# Replacing side chains in a minibinder against sigma-70 region 4

The target was region 4 of sigma-70 from Amycolatopsis: MRFPAFTVTVTREAGQWIAKTVDGVEAAGEFKRFPDVDPGMRKVIANLTGLPPERFYLRWRYEFEDQDATDLVLQYQEAHRIAEDVAEWREGVRARLVATLNGQLSQRAIADLLGLSHQRVNQLARGTALEAADVVKPGRWVPL

The starting design was an 86-residue helical minibinder: SKEELEEFVEELEEAVKEMEKALKEAKKEKDEVAGFLLRGFLKVIFKAILGFALLRAQDFLDSEDDELMERVDELIEQMKKLIKQL

Predicted complex (target, then binder):
């Protein structure tokens, strides 16, 4: 069975993000912070429809006064997500490099090689909790 | 249009086949360092492919062709499964 889809229009009023479904289900929400819009609306729609929040599509529209910014916002969100994924990849390679060279080169030499501070190399070599902490899920901006 | 949706499904099928091929080739890599680097690169590429597939799918959410859209759903879910194997 195909996944259902709900079109949600986002506007900005009185310092709030306003999200409303266009058809199908009647769902609406007001949000102070934009990152809360997608998960908030998924929760509302999931409760109203009985569907799991991951089993339907949201088609986002962004309309600000007389401007339809949908295509630009969607393109930016995708570009931003890709940039975050590339940055995560770079960090993984960098950490592996430090781990590989530690013990072969001094930490100062590794820092010089990689263009990093000595403190940063030391953190990476120790595998600190900050480097082992949960990766923040970048998909918060993706409409699915 | 139905023609555009059929083309999209064909594109998704081809993308999944290429992703499966790349994953299979990556699994053949015996060198630990090369394997780590290859999987990292593929994860970025596969997530980008999935992201563009999801964005393009929005163009067809109003379609009345349930069979083709069920196929779209299946292919998107397969992409997610392939990403999890990396």
């Amino acid at each position: 069975m195909r996944f259902p889809a709900f079109t949600v229009t986002v506007t900005r009023e009185a310092g709030q993000w306003i999200a409303k479904t266009v058809d199908g289900v009647e769902a609406a929400g007001e949000f102070k912070r934009f990152p809360d819009v997608d998960p908030g609306m998924r929760k509302v729609i999931a409760n109203l429809t009985g569907l799991p929040p991951e089993r339907f599509y949201l088609r986002w529209r962004y309309e600000f006064e007389d401007q339809d910014a949908t295509d630009l916002v969607l393109q930016y969100q995708e570009a931003h997500r890709i940039a975050e994924d590339v940055a995560e990849w770079r960090e993984g390679v960098r950490a592996r490099l430090v781990a590989t060279l530690n013990g072969q080169l001094s930490q100062r030499a590794i820092a010089d090689l990689l263009g990093l501070s000595h403190q940063r190399v030391n953190q990476l070599a120790r595998g600190t909790a900050l480097e082992a902490a949960d990766v923040v899920k970048p998909g918060r901006w993706v409409p699915l | 249009s139905k023609e555009e949706l059929e083309e999209f499904v064909e594109e998704l099928e081809e993308a999944v086949k290429e992703m499966e091929k790349a994953l299979k080739e990556a699994k053949k890599e015996k060198d630990e360092v090369a394997g780590f680097l290859l999987r990292g690169f593929l994860k970025v590429i596969f997530k980008a492919i999935l992201g563009f597939a999801l964005l393009r799918a929005q163009d067809f959410l109003d379609s009345e062709d349930d069979e083709l859209m069920e196929r779209v759903d299946e292919l998107i879910e397969q992409m997610k499964k392939l990403i999890k194997q990396l």

The site had two parts. Binder helix 2 lay along a helical stretch of the target from L74 to R96, where hydrophobic and charged side chains mingled. The binder's following loop and helix 3 met the target's N-terminal residues, M1 to F3, and its strand residues A5, Y57 and R59.

All structures and outcomes here were computed predictions, not measurements. Each mutant carried one replacement and was compared with the working design, the best design up to that point.

## K47R

Lysine 47 in binder helix 2, which made a backbone hydrogen bond to target R81, became arginine. The mutant outperformed the start in silico and became the working design. Arginine kept that bond and added a salt bridge to target D85, probably because its broad guanidinium group reached the carboxylate more readily.

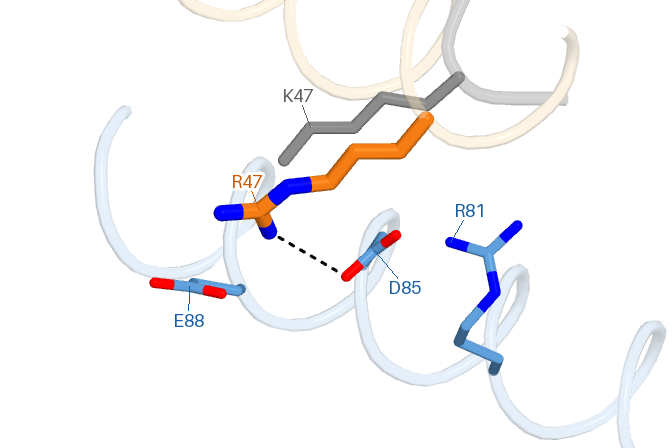
K47R with target R81, D85 and E88, showing the old side chain in gray, the new in orange and target residues in blue. These views use one predicted model apiece and draw its polar contacts as dashes; some don't hold up in repeat predictions, and the text doesn't count them.

## F36W

Binder F36, resting against target V93 and R96, was enlarged to tryptophan. Predicted binding hardly changed, and phenylalanine stayed. The larger ring also reached target G92, but binder R47 now sat near the like-charged target R81, which may have offset any benefit.

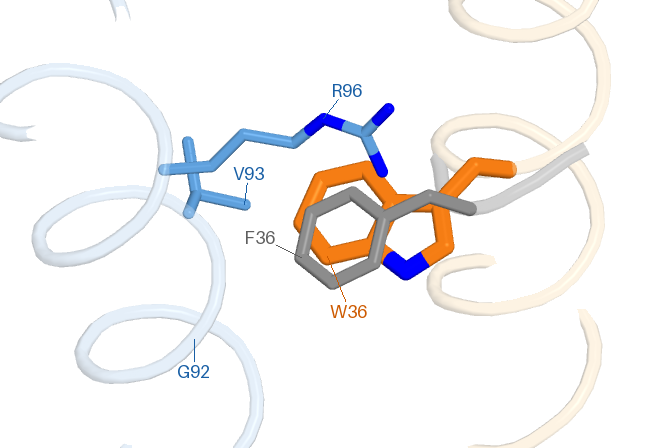
F36W beside target G92, V93 and R96.

## L61V

Valine replaced binder L61, a loop residue that touched target A5, Y57 and R59 and made a backbone hydrogen bond to R2. The mutant scored below the working design and was dropped. Valine lost target Y57, the pose shifted, and contacts of binder D73 with target R2 and binder I76 with target Y57 disappeared. Leucine's extra reach apparently helped seat this region.

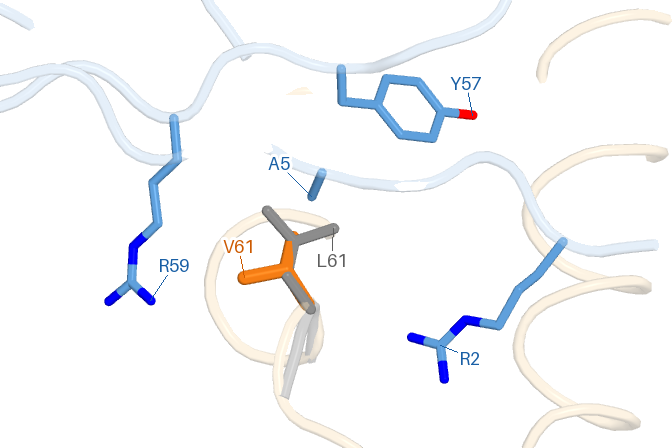
L61V among target R2, A5, Y57 and R59.

## M69W

In binder helix 3, M69 lay against target R2 and was changed to tryptophan. This replacement was predicted to destabilize the complex and was not kept. Tryptophan still touched R2, but the binder shifted, its D66 losing packing with target R2 and its E70 with target M1 and R2. The rigid ring probably fitted less easily than flexible methionine.

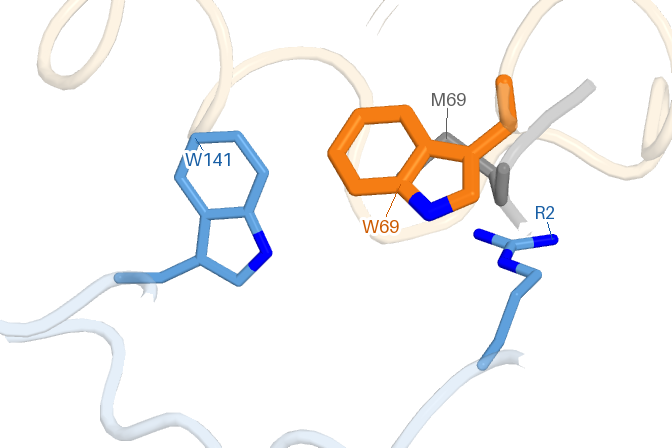
M69W with target R2 and W141.

## A26L

A26, in binder helix 1, had no stable contact with the target and was replaced by leucine. The result was a better predicted binder, so L26 joined R47 in the working design. Leucine made no lasting target contact either, leaving the gain unexplained by the interface. Better packing between the binder's own helices was one possibility.

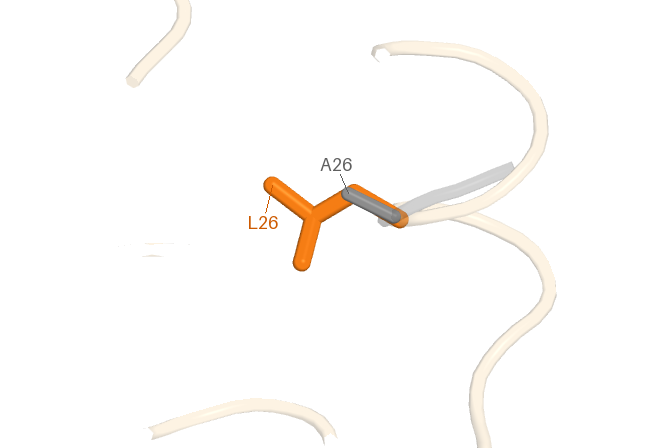
A26L, with no target residue near enough to draw.

## G35H

Histidine took the place of G35, a binder helix 2 residue without persistent target contacts. The mutant scored about level with the working design, which kept glycine. Histidine likewise found no partner on the target, a likely reason for the indifference.

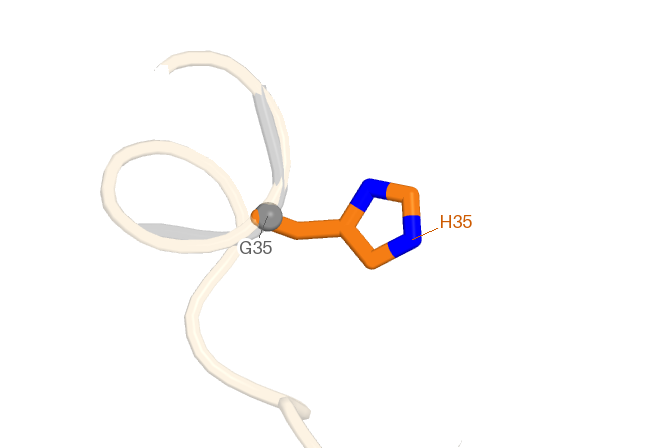
G35H, with no target residue within drawing range.

## A57L

Binder A57, late in helix 2 and not regularly touching the target, became leucine. The replacement was predicted to stabilize the complex and was carried forward with R47 and L26. The longer side chain reached target Y57, and covering part of that aromatic ring with a nonpolar group probably supplied the gain.

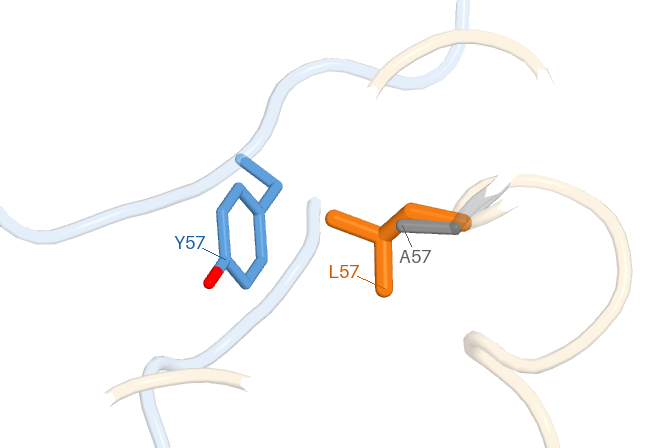
Binder replacement A57L beside target Y57.

## F52H

Binder F52, which leaned on target E78 and I82 from helix 2, was exchanged for histidine. The prediction was essentially unchanged, and F52 remained. Histidine only grazed E78 and lost I82, suggesting that the phenyl ring contributed less than its contacts implied.

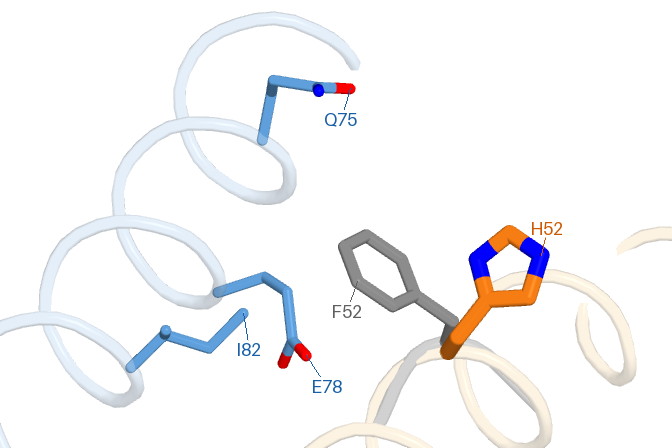
F52H facing target Q75, E78 and I82.

## E32S

Binder E32, early in helix 2, formed a salt bridge with target R96 and was shortened to serine. The mutant performed much like the working design in silico and was not adopted. Serine held no regular target contact. The lost bridge may have been worth little, as is common when water competes for surface charges.

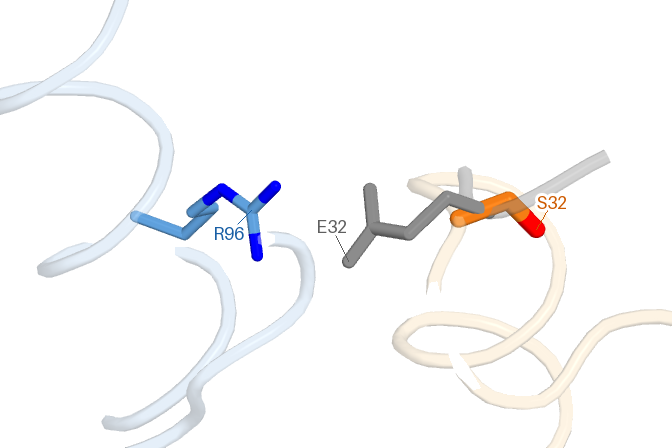
E32S near target R96.

## L55N

Asparagine replaced binder L55, which sat against target L74 from helix 2. This gave a poorer predicted binder, so leucine was retained. Asparagine lost L74 and merely brushed target E78. A polar amide was presumably a weak substitute for the hydrophobic contact between leucines.

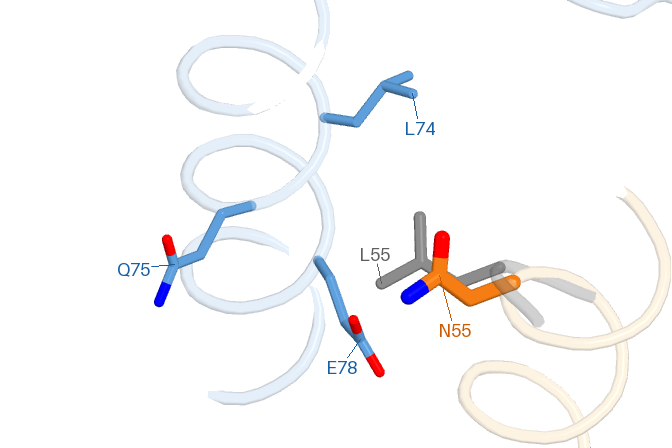
L55N with target L74, Q75 and E78.

## V44M

Binder V44, nestled against target D85, V86 and W89 midway along helix 2, became methionine. The mutant underperformed in silico and was set aside. Methionine touched the same residues, but binder A48 lost target I82. Binder F36 gained target G92 and binder R47 gained a salt bridge to target E88, evidently without compensating. The longer chain may have disturbed a close fit between the helices.

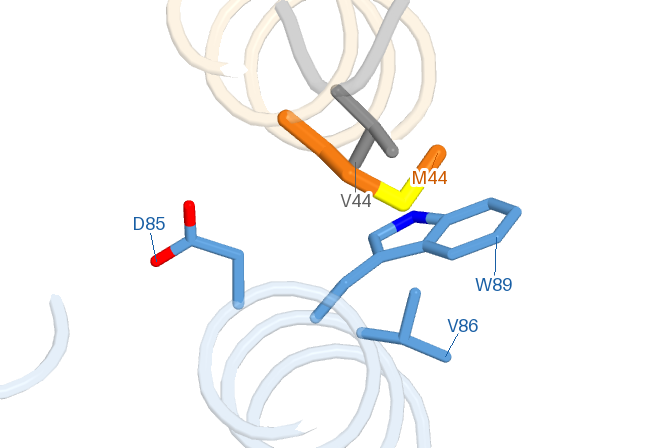
V44M against target D85, V86 and W89.

## D73Y

Tyrosine replaced D73 in binder helix 3. The aspartate had touched target R2, F3 and Y57, hydrogen bonding to Y57 and to the backbone of F3. The mutant scored far below the working design and was rejected.

Tyrosine kept those neighbors and the F3 bond but lost the bond to Y57. Elsewhere, binder R47, L61 and E70 lost packing with target D85, Y57 and R2, respectively, while binder F36, L37 and Q58 gained contacts. The compact carboxylate probably satisfied a hydrogen-bonding geometry that the bulky ring could not, and its charge may also have suited nearby R2.

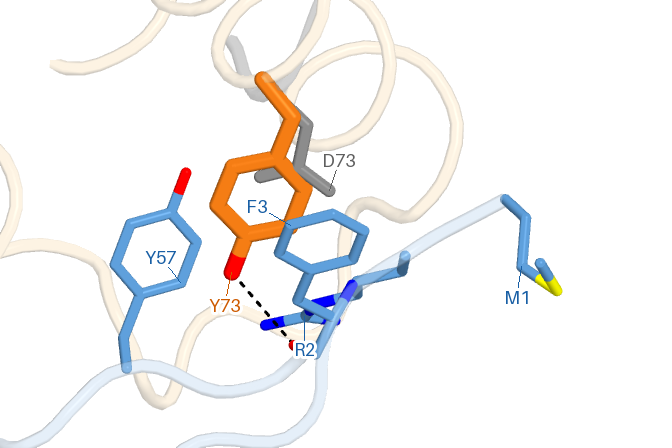
D73Y among target M1, R2, F3 and Y57.

## D59E

Binder D59, near the end of helix 2 and lacking a stable target partner, was lengthened to glutamate. Predicted binding stayed about the same, and aspartate was kept. Glutamate preserved the charge and still did not engage the target, which probably explained the result.

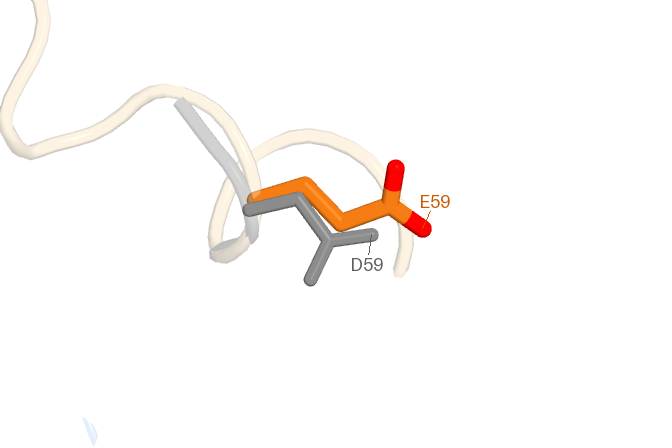
D59E, with no target residue close enough to show.

## E70I

Binder E70, lying against target M1 and R2 from helix 3, became isoleucine. The mutant scored neither clearly above nor below the working design and was left behind. Isoleucine retained R2 but lost M1, so neither the M1 contact nor the negative charge seemed essential here.

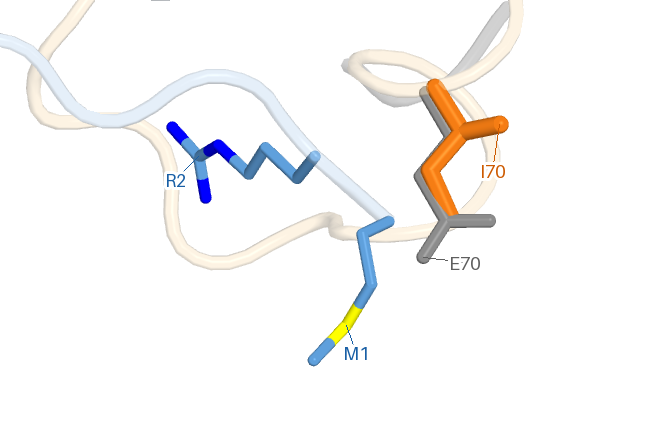
E70I beside target M1 and R2.

## F52M

Methionine was substituted for binder F52, the ring adjoining target E78 and I82. The mutant was a comparable predicted binder, and phenylalanine again stayed. Like histidine, methionine made only glancing contact with E78, strengthening the inference that this ring was dispensable.

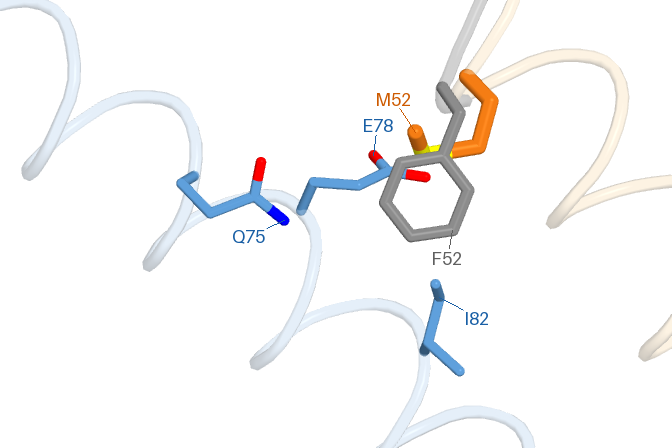
F52M with target Q75, E78 and I82.

## F60A

Binder F60, at the end of helix 2, only skimmed target R2 and was trimmed to alanine. The predicted stability of the complex barely moved, and the working design stood. Alanine had no consistent target contact, but there had apparently been little to lose.

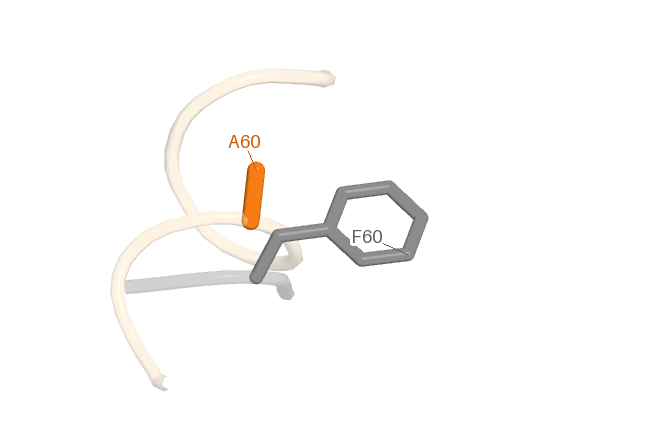
F60A, with no target residue near enough to appear.

## D62Y

In the binder's loop, D62 formed a salt bridge with target R59 and was changed to tyrosine. The two designs performed alike in silico, so D62 was retained. Tyrosine lay against R59 and hydrogen bonded to both the backbone and side chain of target T7. These interactions may have roughly repaid the loss of the charge pair.

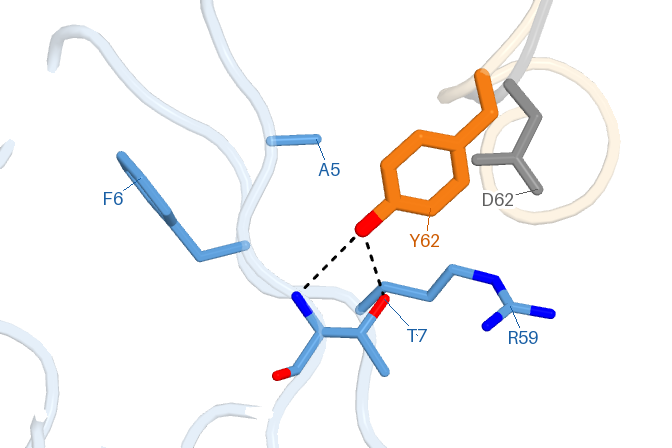
D62Y with target A5, F6, T7 and R59.

## F60S

Serine replaced binder F60, whose ring made marginal contact with target R2. The mutant scored on a par with the working design and was not carried forward. Serine also grazed R2, and binder F36 picked up target G92. As with alanine, the result suggested that the interface depended little on this side chain.

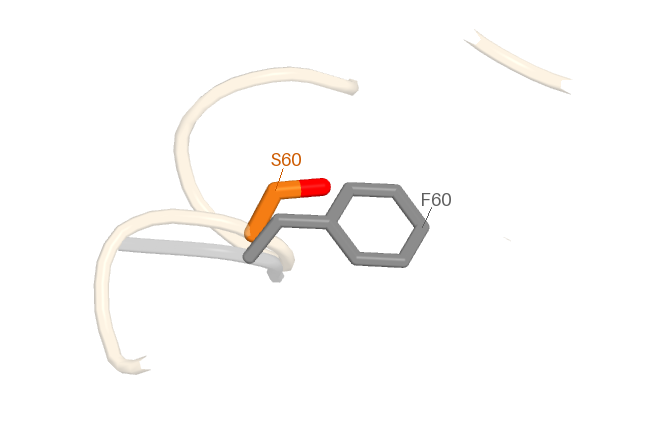
F60S, with no target residue close enough to draw.

## The final design: A26L, K47R and A57L

The best design overall combined A26L, K47R and A57L and was a far better predicted binder than the start, with a confidently modelled interface.

Its sequence was: SKEELEEFVEELEEAVKEMEKALKELKKEKDEVAGFLLRGFLKVIFRAILGFALLRLQDFLDSEDDELMERVDELIEQMKKLIKQL

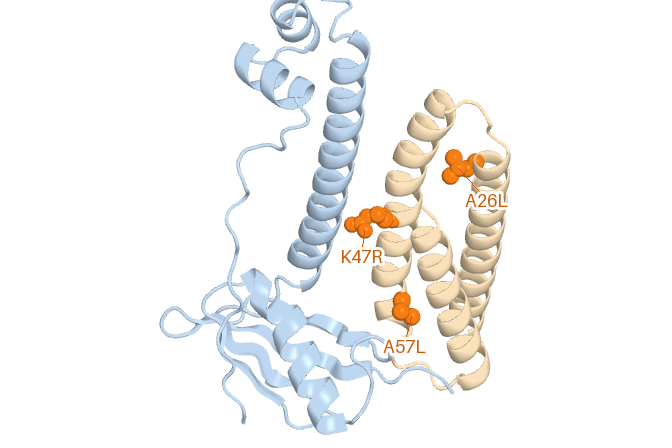
The final complex, with the target in pale blue, the binder in pale orange and side chains that differ from the start as orange spheres.

## What the target wanted from a binder

Along the target's helix, the predictions favored arginine at binder position 47 to pair with target D85, compact valine at 44 against target V86 and W89, and hydrophobic leucine at 55 against target L74. Around target Y57 and the N-terminus, they favored leucines at binder positions 57 and 61, flexible methionine at 69 and especially a small, hydrogen-bonding aspartate at 73. Leucine was also preferred at binder position 26, without evident target contact.

Binder positions 32, 35, 36, 52, 59, 60, 62 and 70 tolerated the replacements tried, even when a salt bridge or ring contact was lost. The changes to avoid, according to the predictions, were a shorter side chain at 61, a polar one at 55, and added bulk at 44, 69 and above all 73.